The target is methylated-DNA--[protein]-cysteine S-methyltransferase from Clostridia.

Target sequence: MINSIYRSPVGQILLTANDTCLHSANLLINEKMPPESSVFGSNAVLEKCTKWLDGYFKGEDNEVDFALAPLASAYQQAVREATLNVKFGETSTYAAIARAAAQNGKHPCPRAAGGALHRNPIVIIVPCHRIISTSTALTGYACGLEVKKYLLNHENRCKNS

Starting minibinder sequence: SREEIEKEREFLLEMLYELLMFYEDVMQEVREEGSDVSPEAIREFEREVREEVRSILEELAAL

Structure prediction before any mutation:
Amino acid sequence: MINSIYRSPVGQILLTANDTCLHSANLLINEKMPPESSVFGSNAVLEKCTKWLDGYFKGEDNEVDFALAPLASAYQQAVREATLNVKFGETSTYAAIARAAAQNGKHPCPRAAGGALHRNPIVIIVPCHRIISTSTALTGYACGLEVKKYLLNHENRCKNS
Amino acid sequence: SREEIEKEREFLLEMLYELLMFYEDVMQEVREEGSDVSPEAIREFEREVREEVRSILEELAAL
Repeated sequence: MINSIYRSPVGQILLTANDTCLHSANLLINEKMPPESSVFGSNAVLEKCTKWLDGYFKGEDNEVDFALAPLASAYQQAVREATLNVKFGETSTYAAIARAAAQNGKHPCPRAAGGALHRNPIVIIVPCHRIISTSTALTGYACGLEVKKYLLNHENRCKNS
Repeated sequence: SREEIEKEREFLLEMLYELLMFYEDVMQEVREEGSDVSPEAIREFEREVREEVRSILEELAAL
């Protein structure tokens, strides 16, 4: 596992990847630093991720050309896959994500989808910020409301350029 | 089949886990931010969580 720090308009993002997959992209808003034994450097995955993030913050809607490490939870993976379908400049709801993640159209659980999204280990690239609630202040959000607003406004300004 | 039932049960338990973690995360944020959240918003949130828990448990019981 190799770590690097990406400096972005929304703060520092800790990127973690092995030789084949991006494992995490976490904002350092909570002052949570990696262990002192963490290895910092670069690899092909981190270079692709950095280039993708550079394009994203310039307003580009590029394809993700690197692999994401699969999640051990099938439920979390289903929520991620539904979330990846929400395009740049668009939004969806927790209810819609819950319906897409529910197997065989069984009863969806929007708050369970909210939980999985709150634990999204790969922010921005897996676009949990695009999932919004019509309900009020009790929505929870992994990156904080200010970051979510920034990312949504960024995408809205750029989607028609 | 038995294998399909076991996979569905695991999926439902993972859903329940995420729901309970979401509840705890929201309630911790409410405690940390203080009293700006109305009691009615908290009661409605808890009602919604209880309904979703009941739904998952009913599906588990039907396996």

Every structure and every effect on binding described here comes from computation, not experiment.

Engineered into the starting binder, the mutation of glutamate 52 to aspartate is predicted to tighten binding. This position, on the binder's second helix, keeps its salt bridge to the target's Arg111 and its contact with Cys109, though the shorter side chain no longer lies against the arginine. Elsewhere, binder Met21 draws away from target Arg119, and binder Ser55 loses its hydrogen bond to target His107. The contacts do not explain the gain, but a less flexible acid may form the same salt bridge at lower cost. This design becomes the reference, the best so far, on which further mutations are made.

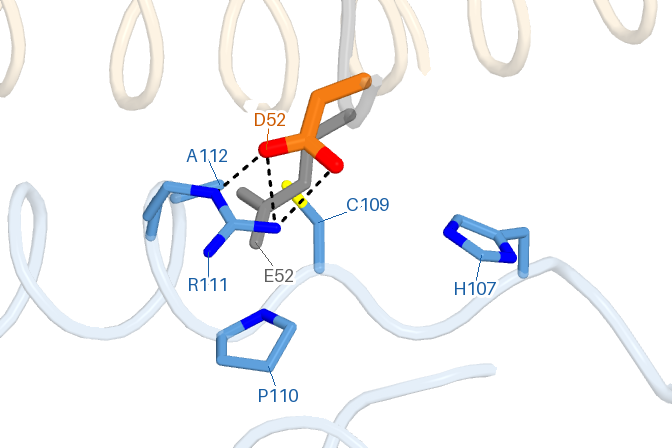
Glutamate 52 to aspartate near the target's His107, Cys109 and Arg111, with the old side chain in gray, the new one in orange and target residues in blue. The close-ups each come from a single predicted structure, whose polar contacts are dashed; the text counts only contacts that most of the models share.

The binder is modified by changing phenylalanine 11 to proline, and its predicted affinity falls sharply. From the first helix, the phenylalanine ring rests against the target's Ala74, Tyr75, Ala78 and Gln103, whereas proline keeps no lasting hold on the target. Proline also lacks the backbone NH that a helix uses for hydrogen bonding, so both lost packing and a disturbed helix may contribute.

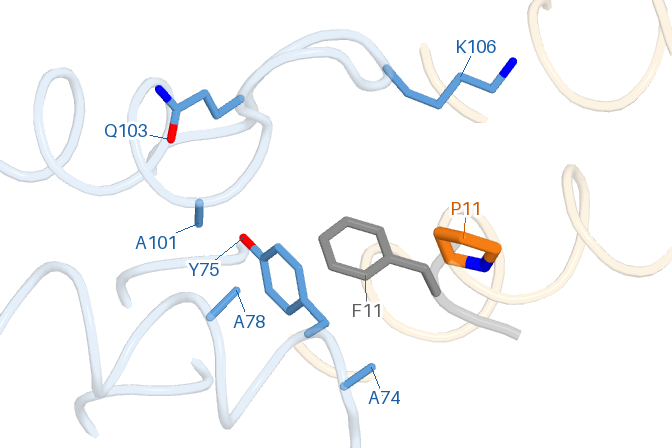
Phenylalanine 11 to proline, with the target's Ala74, Tyr75, Ala78 and Gln103.

Against the target, the variant combining glutamate 18 to aspartate, phenylalanine 22 to tyrosine and glutamate 59 to aspartate is modelled to perform on par with the reference. On the first helix, Asp18 keeps a hydrogen bond to target Gln76 but gives up the salt bridge to Arg119, and Tyr22 trades contact with target Thr139 for His118 and a hydrogen bond to the Gly140 backbone. On the second helix, Asp59 adds a hydrogen bond to target His107 and touches Lys106. Gains and losses may cancel, and the reference stays.

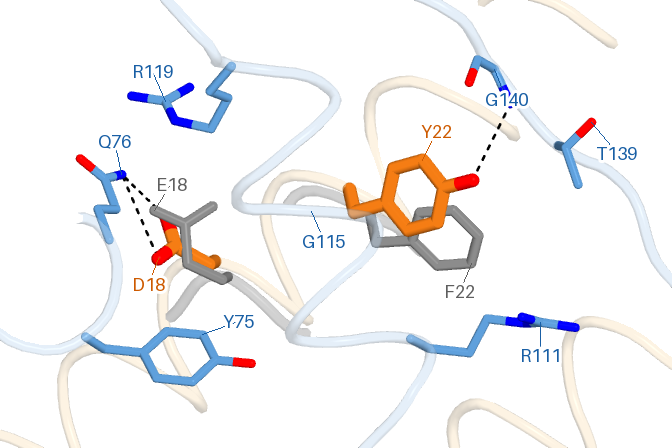
Glutamate 18 to aspartate and phenylalanine 22 to tyrosine, with the target's Gln76, Arg111, Arg119, Thr139 and Gly140.

With glutamate 18 to aspartate alone, the binder is expected to associate less readily than the reference. Aspartate still touches the target's Tyr75, Gln76, Ala112 and Ala116, and keeps both the Gln76 hydrogen bond and the Arg119 salt bridge. It loses the hydrogen bond to the Ala116 backbone, while binder Glu14 loses one to target Ser73. The shorter side chain perhaps fills this site less well.

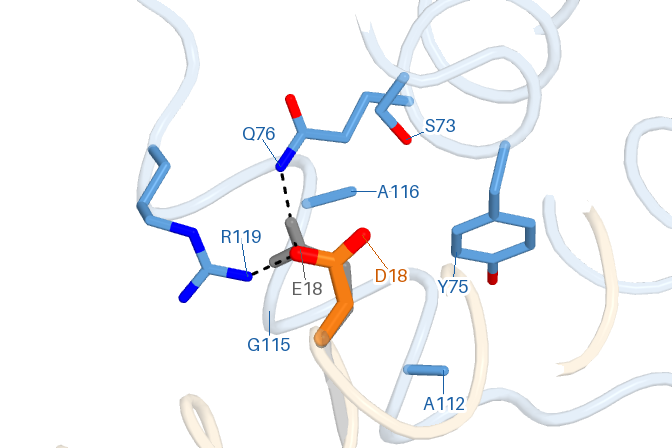
Glutamate 18 to aspartate, with the target's Tyr75, Gln76, Ala116 and Arg119.

The predicted affinity conferred by glutamate 18 to leucine about equals that of the reference. Leucine forms none of glutamate's polar bonds, but it covers the same target residues, Tyr75, Gln76, Ala112 and Ala116, and adds Gly115. Binder Asp25 takes over the salt bridge to target Arg119. Since leucine is tolerated and aspartate is not, filling the site seems to matter more than carrying a charge. The reference keeps its glutamate.

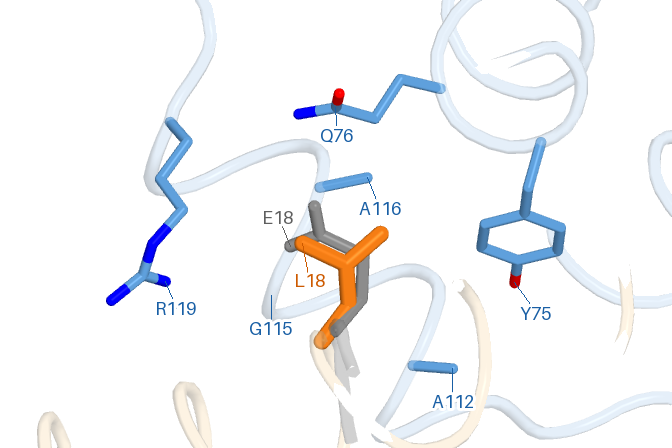
Glutamate 18 to leucine, with the target's Tyr75, Gln76, Ala112, Gly115 and Ala116.

The computed verdict on methionine 15 to tyrosine is a large loss in affinity. Methionine, on the first helix, lies against the target's Tyr75 and Cys109. With tyrosine there, the binder cannot be placed on the target with any confidence, so no new contacts can be described. A plausible reading is that the space is too tight for a rigid aromatic ring.

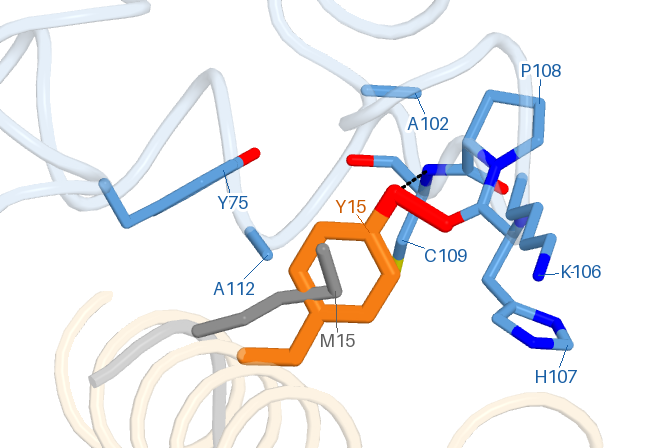
Methionine 15 to tyrosine, with the target's Tyr75, Cys109 and Ala112.

Introduced into the reference, the mutation of glutamate 59 to leucine is predicted to preserve binding. Leucine stays against the target's His107 but cannot accept the hydrogen bond that glutamate takes from its backbone. That bond appears dispensable, or nonpolar contact makes up for it. The mutation is not kept.

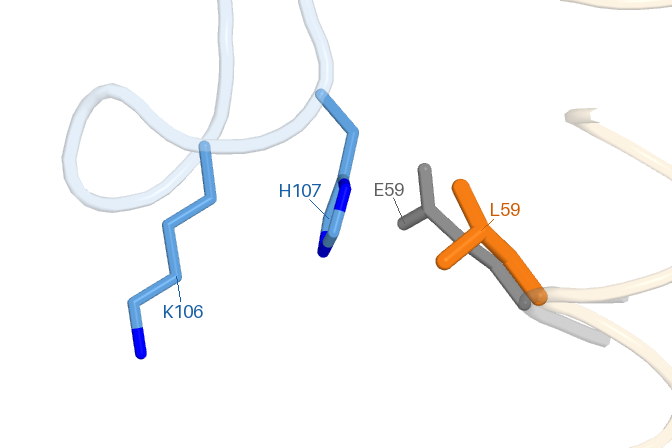
Glutamate 59 to leucine, with the target's Lys106 and His107.

The binder is altered through arginine 43 to glutamate, and its modelled affinity holds steady. Neither side chain at this second-helix position engages the target, which probably explains why reversing the charge matters so little. The reference is unchanged.

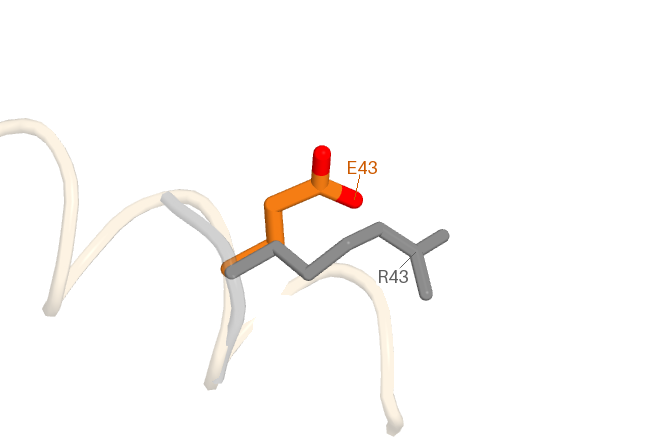
Arginine 43 to glutamate, with no target residue near enough to be drawn.

The variant carrying methionine 15 to glutamine, glutamate 18 to aspartate and leucine 19 to isoleucine is predicted to perform worse than the reference. Gln15 keeps the target's Tyr75 but swaps Cys109 for Ala112, and Ile19 keeps Arg111 and Ala112 but also leaves Cys109. Asp18 loses Tyr75 and the Arg119 salt bridge. The aspartate is unfavorable by itself, so the other mutations cannot be judged from this design.

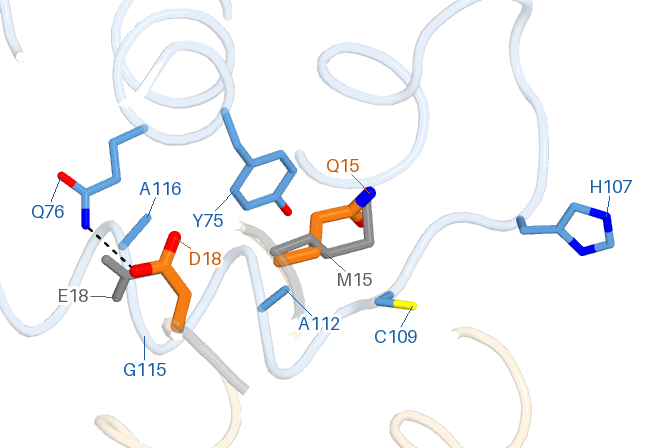
Glutamate 18 to aspartate and methionine 15 to glutamine, with the target's Tyr75, Gln76, Cys109 and Ala112.

With glutamate 29 to aspartate, the binder is expected to associate about as readily as the reference. Glutamate, late in the first helix, touches the target's Tyr141, and the shorter aspartate falls out of reach. That contact seems to contribute little, and the reference stays.

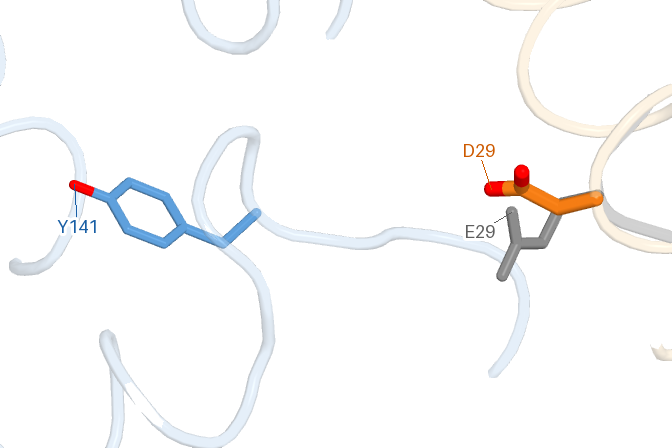
Glutamate 29 to aspartate, with the target's Tyr141.

The computed affinity conferred by glutamate 29 to leucine roughly matches that of the reference. Leucine keeps the contact with target Tyr141 and extends it to Ala142. Neither removing nor enlarging this contact makes a clear difference, which suggests that the position is peripheral. The mutation is not carried forward.

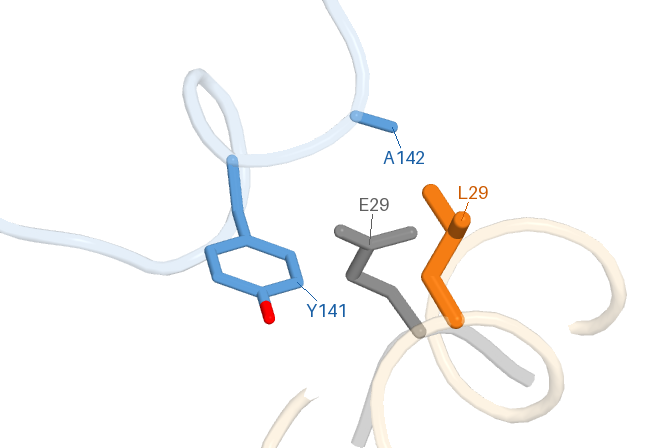
Glutamate 29 to leucine, with the target's Tyr141 and Ala142.

For phenylalanine 11 to lysine, methionine 21 to glutamine and glutamate 59 to serine together, the prediction is a large loss in affinity. No reliable bound arrangement emerges. In the reference, Met21 only grazes the target's Arg119, and Glu59, beside His107, has already proved replaceable. Suspicion therefore falls on putting a charged lysine where Phe11 meets the largely nonpolar target patch of Ala74, Tyr75 and Ala78, although this design does not isolate it.

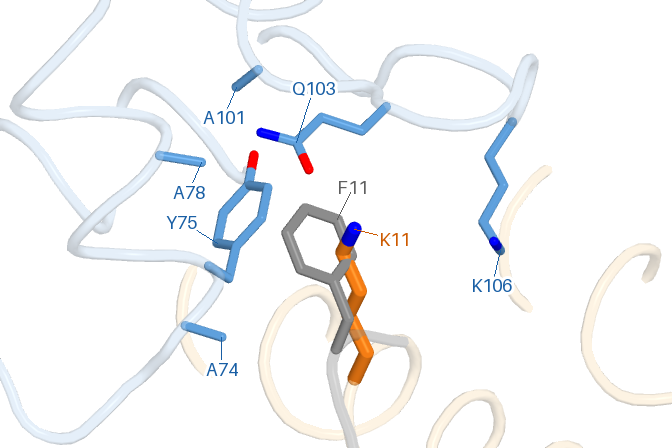
Phenylalanine 11 to lysine, with the target's Ala74, Tyr75, Ala78 and Gln103.

Built into the reference, the mutation of glutamate 8 to methionine leaves predicted binding about the same. Glutamate, early in the first helix, forms a salt bridge with the target's Lys106, while methionine finds no consistent partner. Ion pairs at the edge of an interface compete with water and often add little, which may be the case here. The reference stays.

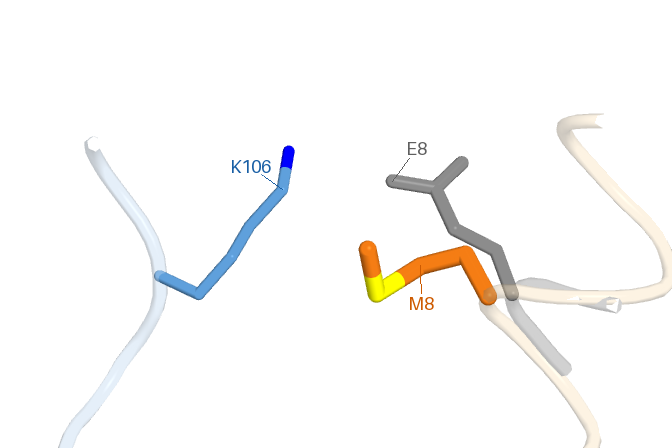
Glutamate 8 to methionine, with the target's Lys106.

The binder is modified through glutamate 8 to leucine, and its expected affinity shows no clear change. The salt bridge to target Lys106 again disappears, and leucine merely brushes Gly105. This supports the view that the ion pair is optional, but gives no reason to keep the mutation.

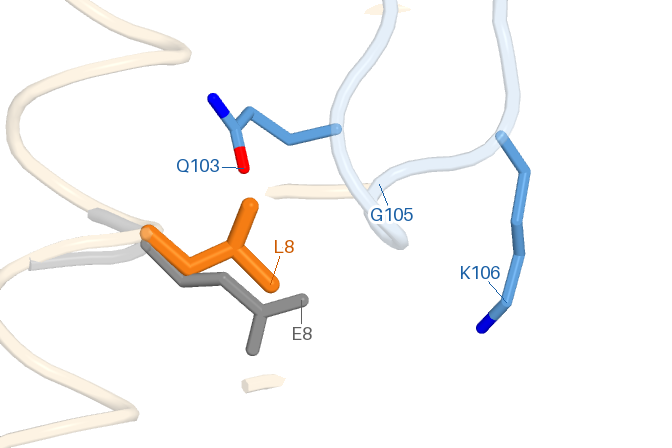
Glutamate 8 to leucine, with the target's Gln103, Gly105 and Lys106.

Against the target, the variant with methionine 15 to isoleucine, tyrosine 17 to histidine and aspartate 25 to lysine is modelled to perform far worse than the reference. Ile15 keeps the target's Tyr75 but loses Cys109, and binder Leu19 slips off target Arg111. His17, like the tyrosine, only skims target Arg119, while Lys25 settles against target His118. The branched isoleucine may fit poorly, or the lysine may be repelled by nearby Arg119, but these effects cannot be separated.

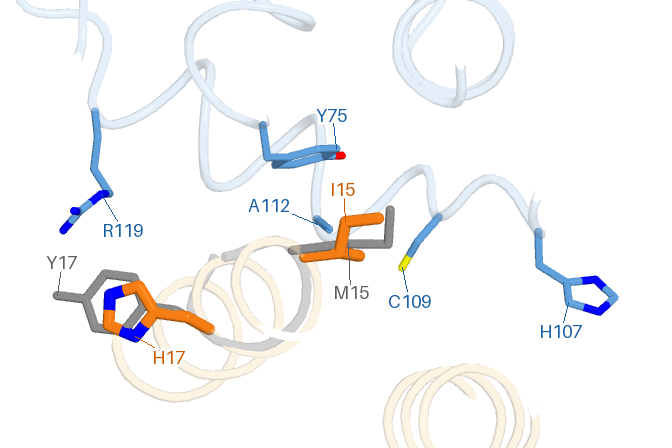
Methionine 15 to isoleucine and tyrosine 17 to histidine, with the target's Tyr75, Cys109 and Arg119.

With glutamate 14 to valine, tyrosine 17 to histidine and glutamate 18 to lysine, the binder is predicted to associate far less readily than the reference. Its position on the target becomes too uncertain to read. In the reference, Glu14 hydrogen bonds to the target's Ser73 and to the backbone of Ala74 and Tyr75, where an acid suits the start of a helix. Valine's side chain cannot do this, and Lys18 would bring a positive charge toward target Arg119. Either could be responsible, and a role for His17 is not excluded.

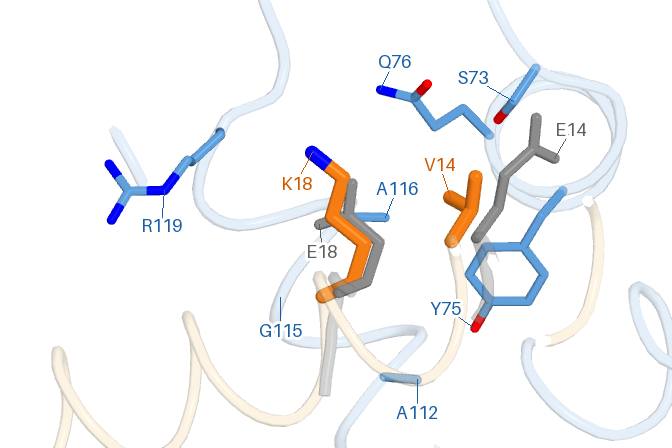
Glutamate 18 to lysine and glutamate 14 to valine, with the target's Ser73, Tyr75, Gln76 and Arg119.

The predicted affinity conferred by methionine 15 to alanine, aspartate 36 to arginine and glutamate 59 to aspartate exceeds that of the reference. Ala15 still touches the target's Tyr75 but not Cys109, and position 36, in the binder's loop, stays clear of the target. Asp59 keeps the hydrogen bond to the target's His107 backbone, adds another to that residue and reaches Lys106. Binder Glu48 and Asp52 gain hydrogen bonds to target Arg111, though Glu48 loses its salt bridge. The small alanine may let the helices settle better, but no single mutation can be credited. All three are carried forward in the new reference.

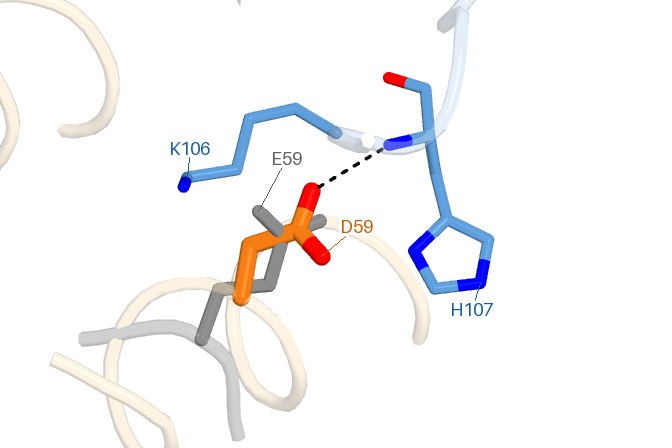
Glutamate 59 to aspartate, with the target's Lys106 and His107.

For lysine 7 to alanine, glutamate 18 to aspartate and phenylalanine 22 to tyrosine, the computed result is a loss in affinity. Position 7 is out of contact before and after. Asp18 keeps its bonds to the target's Gln76 and Arg119 but exchanges Tyr75 for Gly115, and Tyr22 again gives up target Thr139 while bonding to the Gly140 backbone. The loss agrees with the earlier result for Asp18 alone, though the other mutations may share in it. The reference stays.

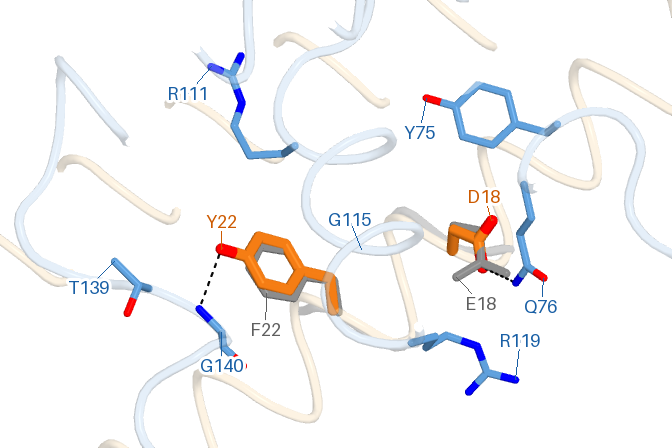
Glutamate 18 to aspartate and phenylalanine 22 to tyrosine, with the target's Tyr75, Gln76, Arg119, Thr139 and Gly140.

The best design overall carries methionine 15 to alanine, aspartate 36 to arginine, glutamate 52 to aspartate and glutamate 59 to aspartate. It is predicted to bind far better than the starting binder, and its interface is modelled with confidence.

Final sequence: SREEIEKEREFLLEALYELLMFYEDVMQEVREEGSRVSPEAIREFEREVREDVRSILEDLAAL

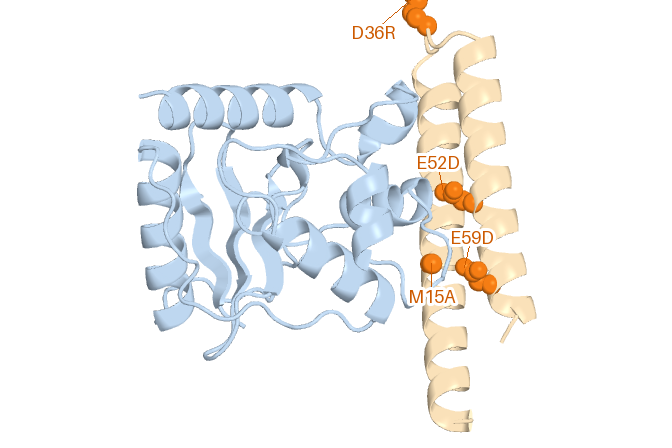
The whole final complex, with the target in pale blue, the binder in pale orange and the side chains that differ from the start as orange spheres.

On the binder's first helix, the predictions favor a large nonpolar side chain, Phe11, against the target's Ala74, Tyr75 and Ala78. They favor glutamate or leucine at position 18, beside target Tyr75, Gln76 and Ala116, and alanine at position 15 suits the best combination. Glu14, bonded to the target backbone at Ala74 and Tyr75, appears worth keeping, as do Leu19 and Phe22 along target Arg111, although none is tested alone. Binder Val26, Val37 and Phe45 gather around target Leu138 and are never varied.

On the second helix, the predictions favor short acids: Asp52 paired with target Arg111 and, with less direct evidence, Asp59 at target His107. Binder positions 8, 29 and 43 tolerate the changes tried without a predicted gain. The mutations to avoid are proline at 11, tyrosine at 15 and aspartate at 18. Lysine at 11, 18 or 25 appears only in combinations predicted to bind far worse, so positive charge facing this arginine-bearing surface is probably best avoided too.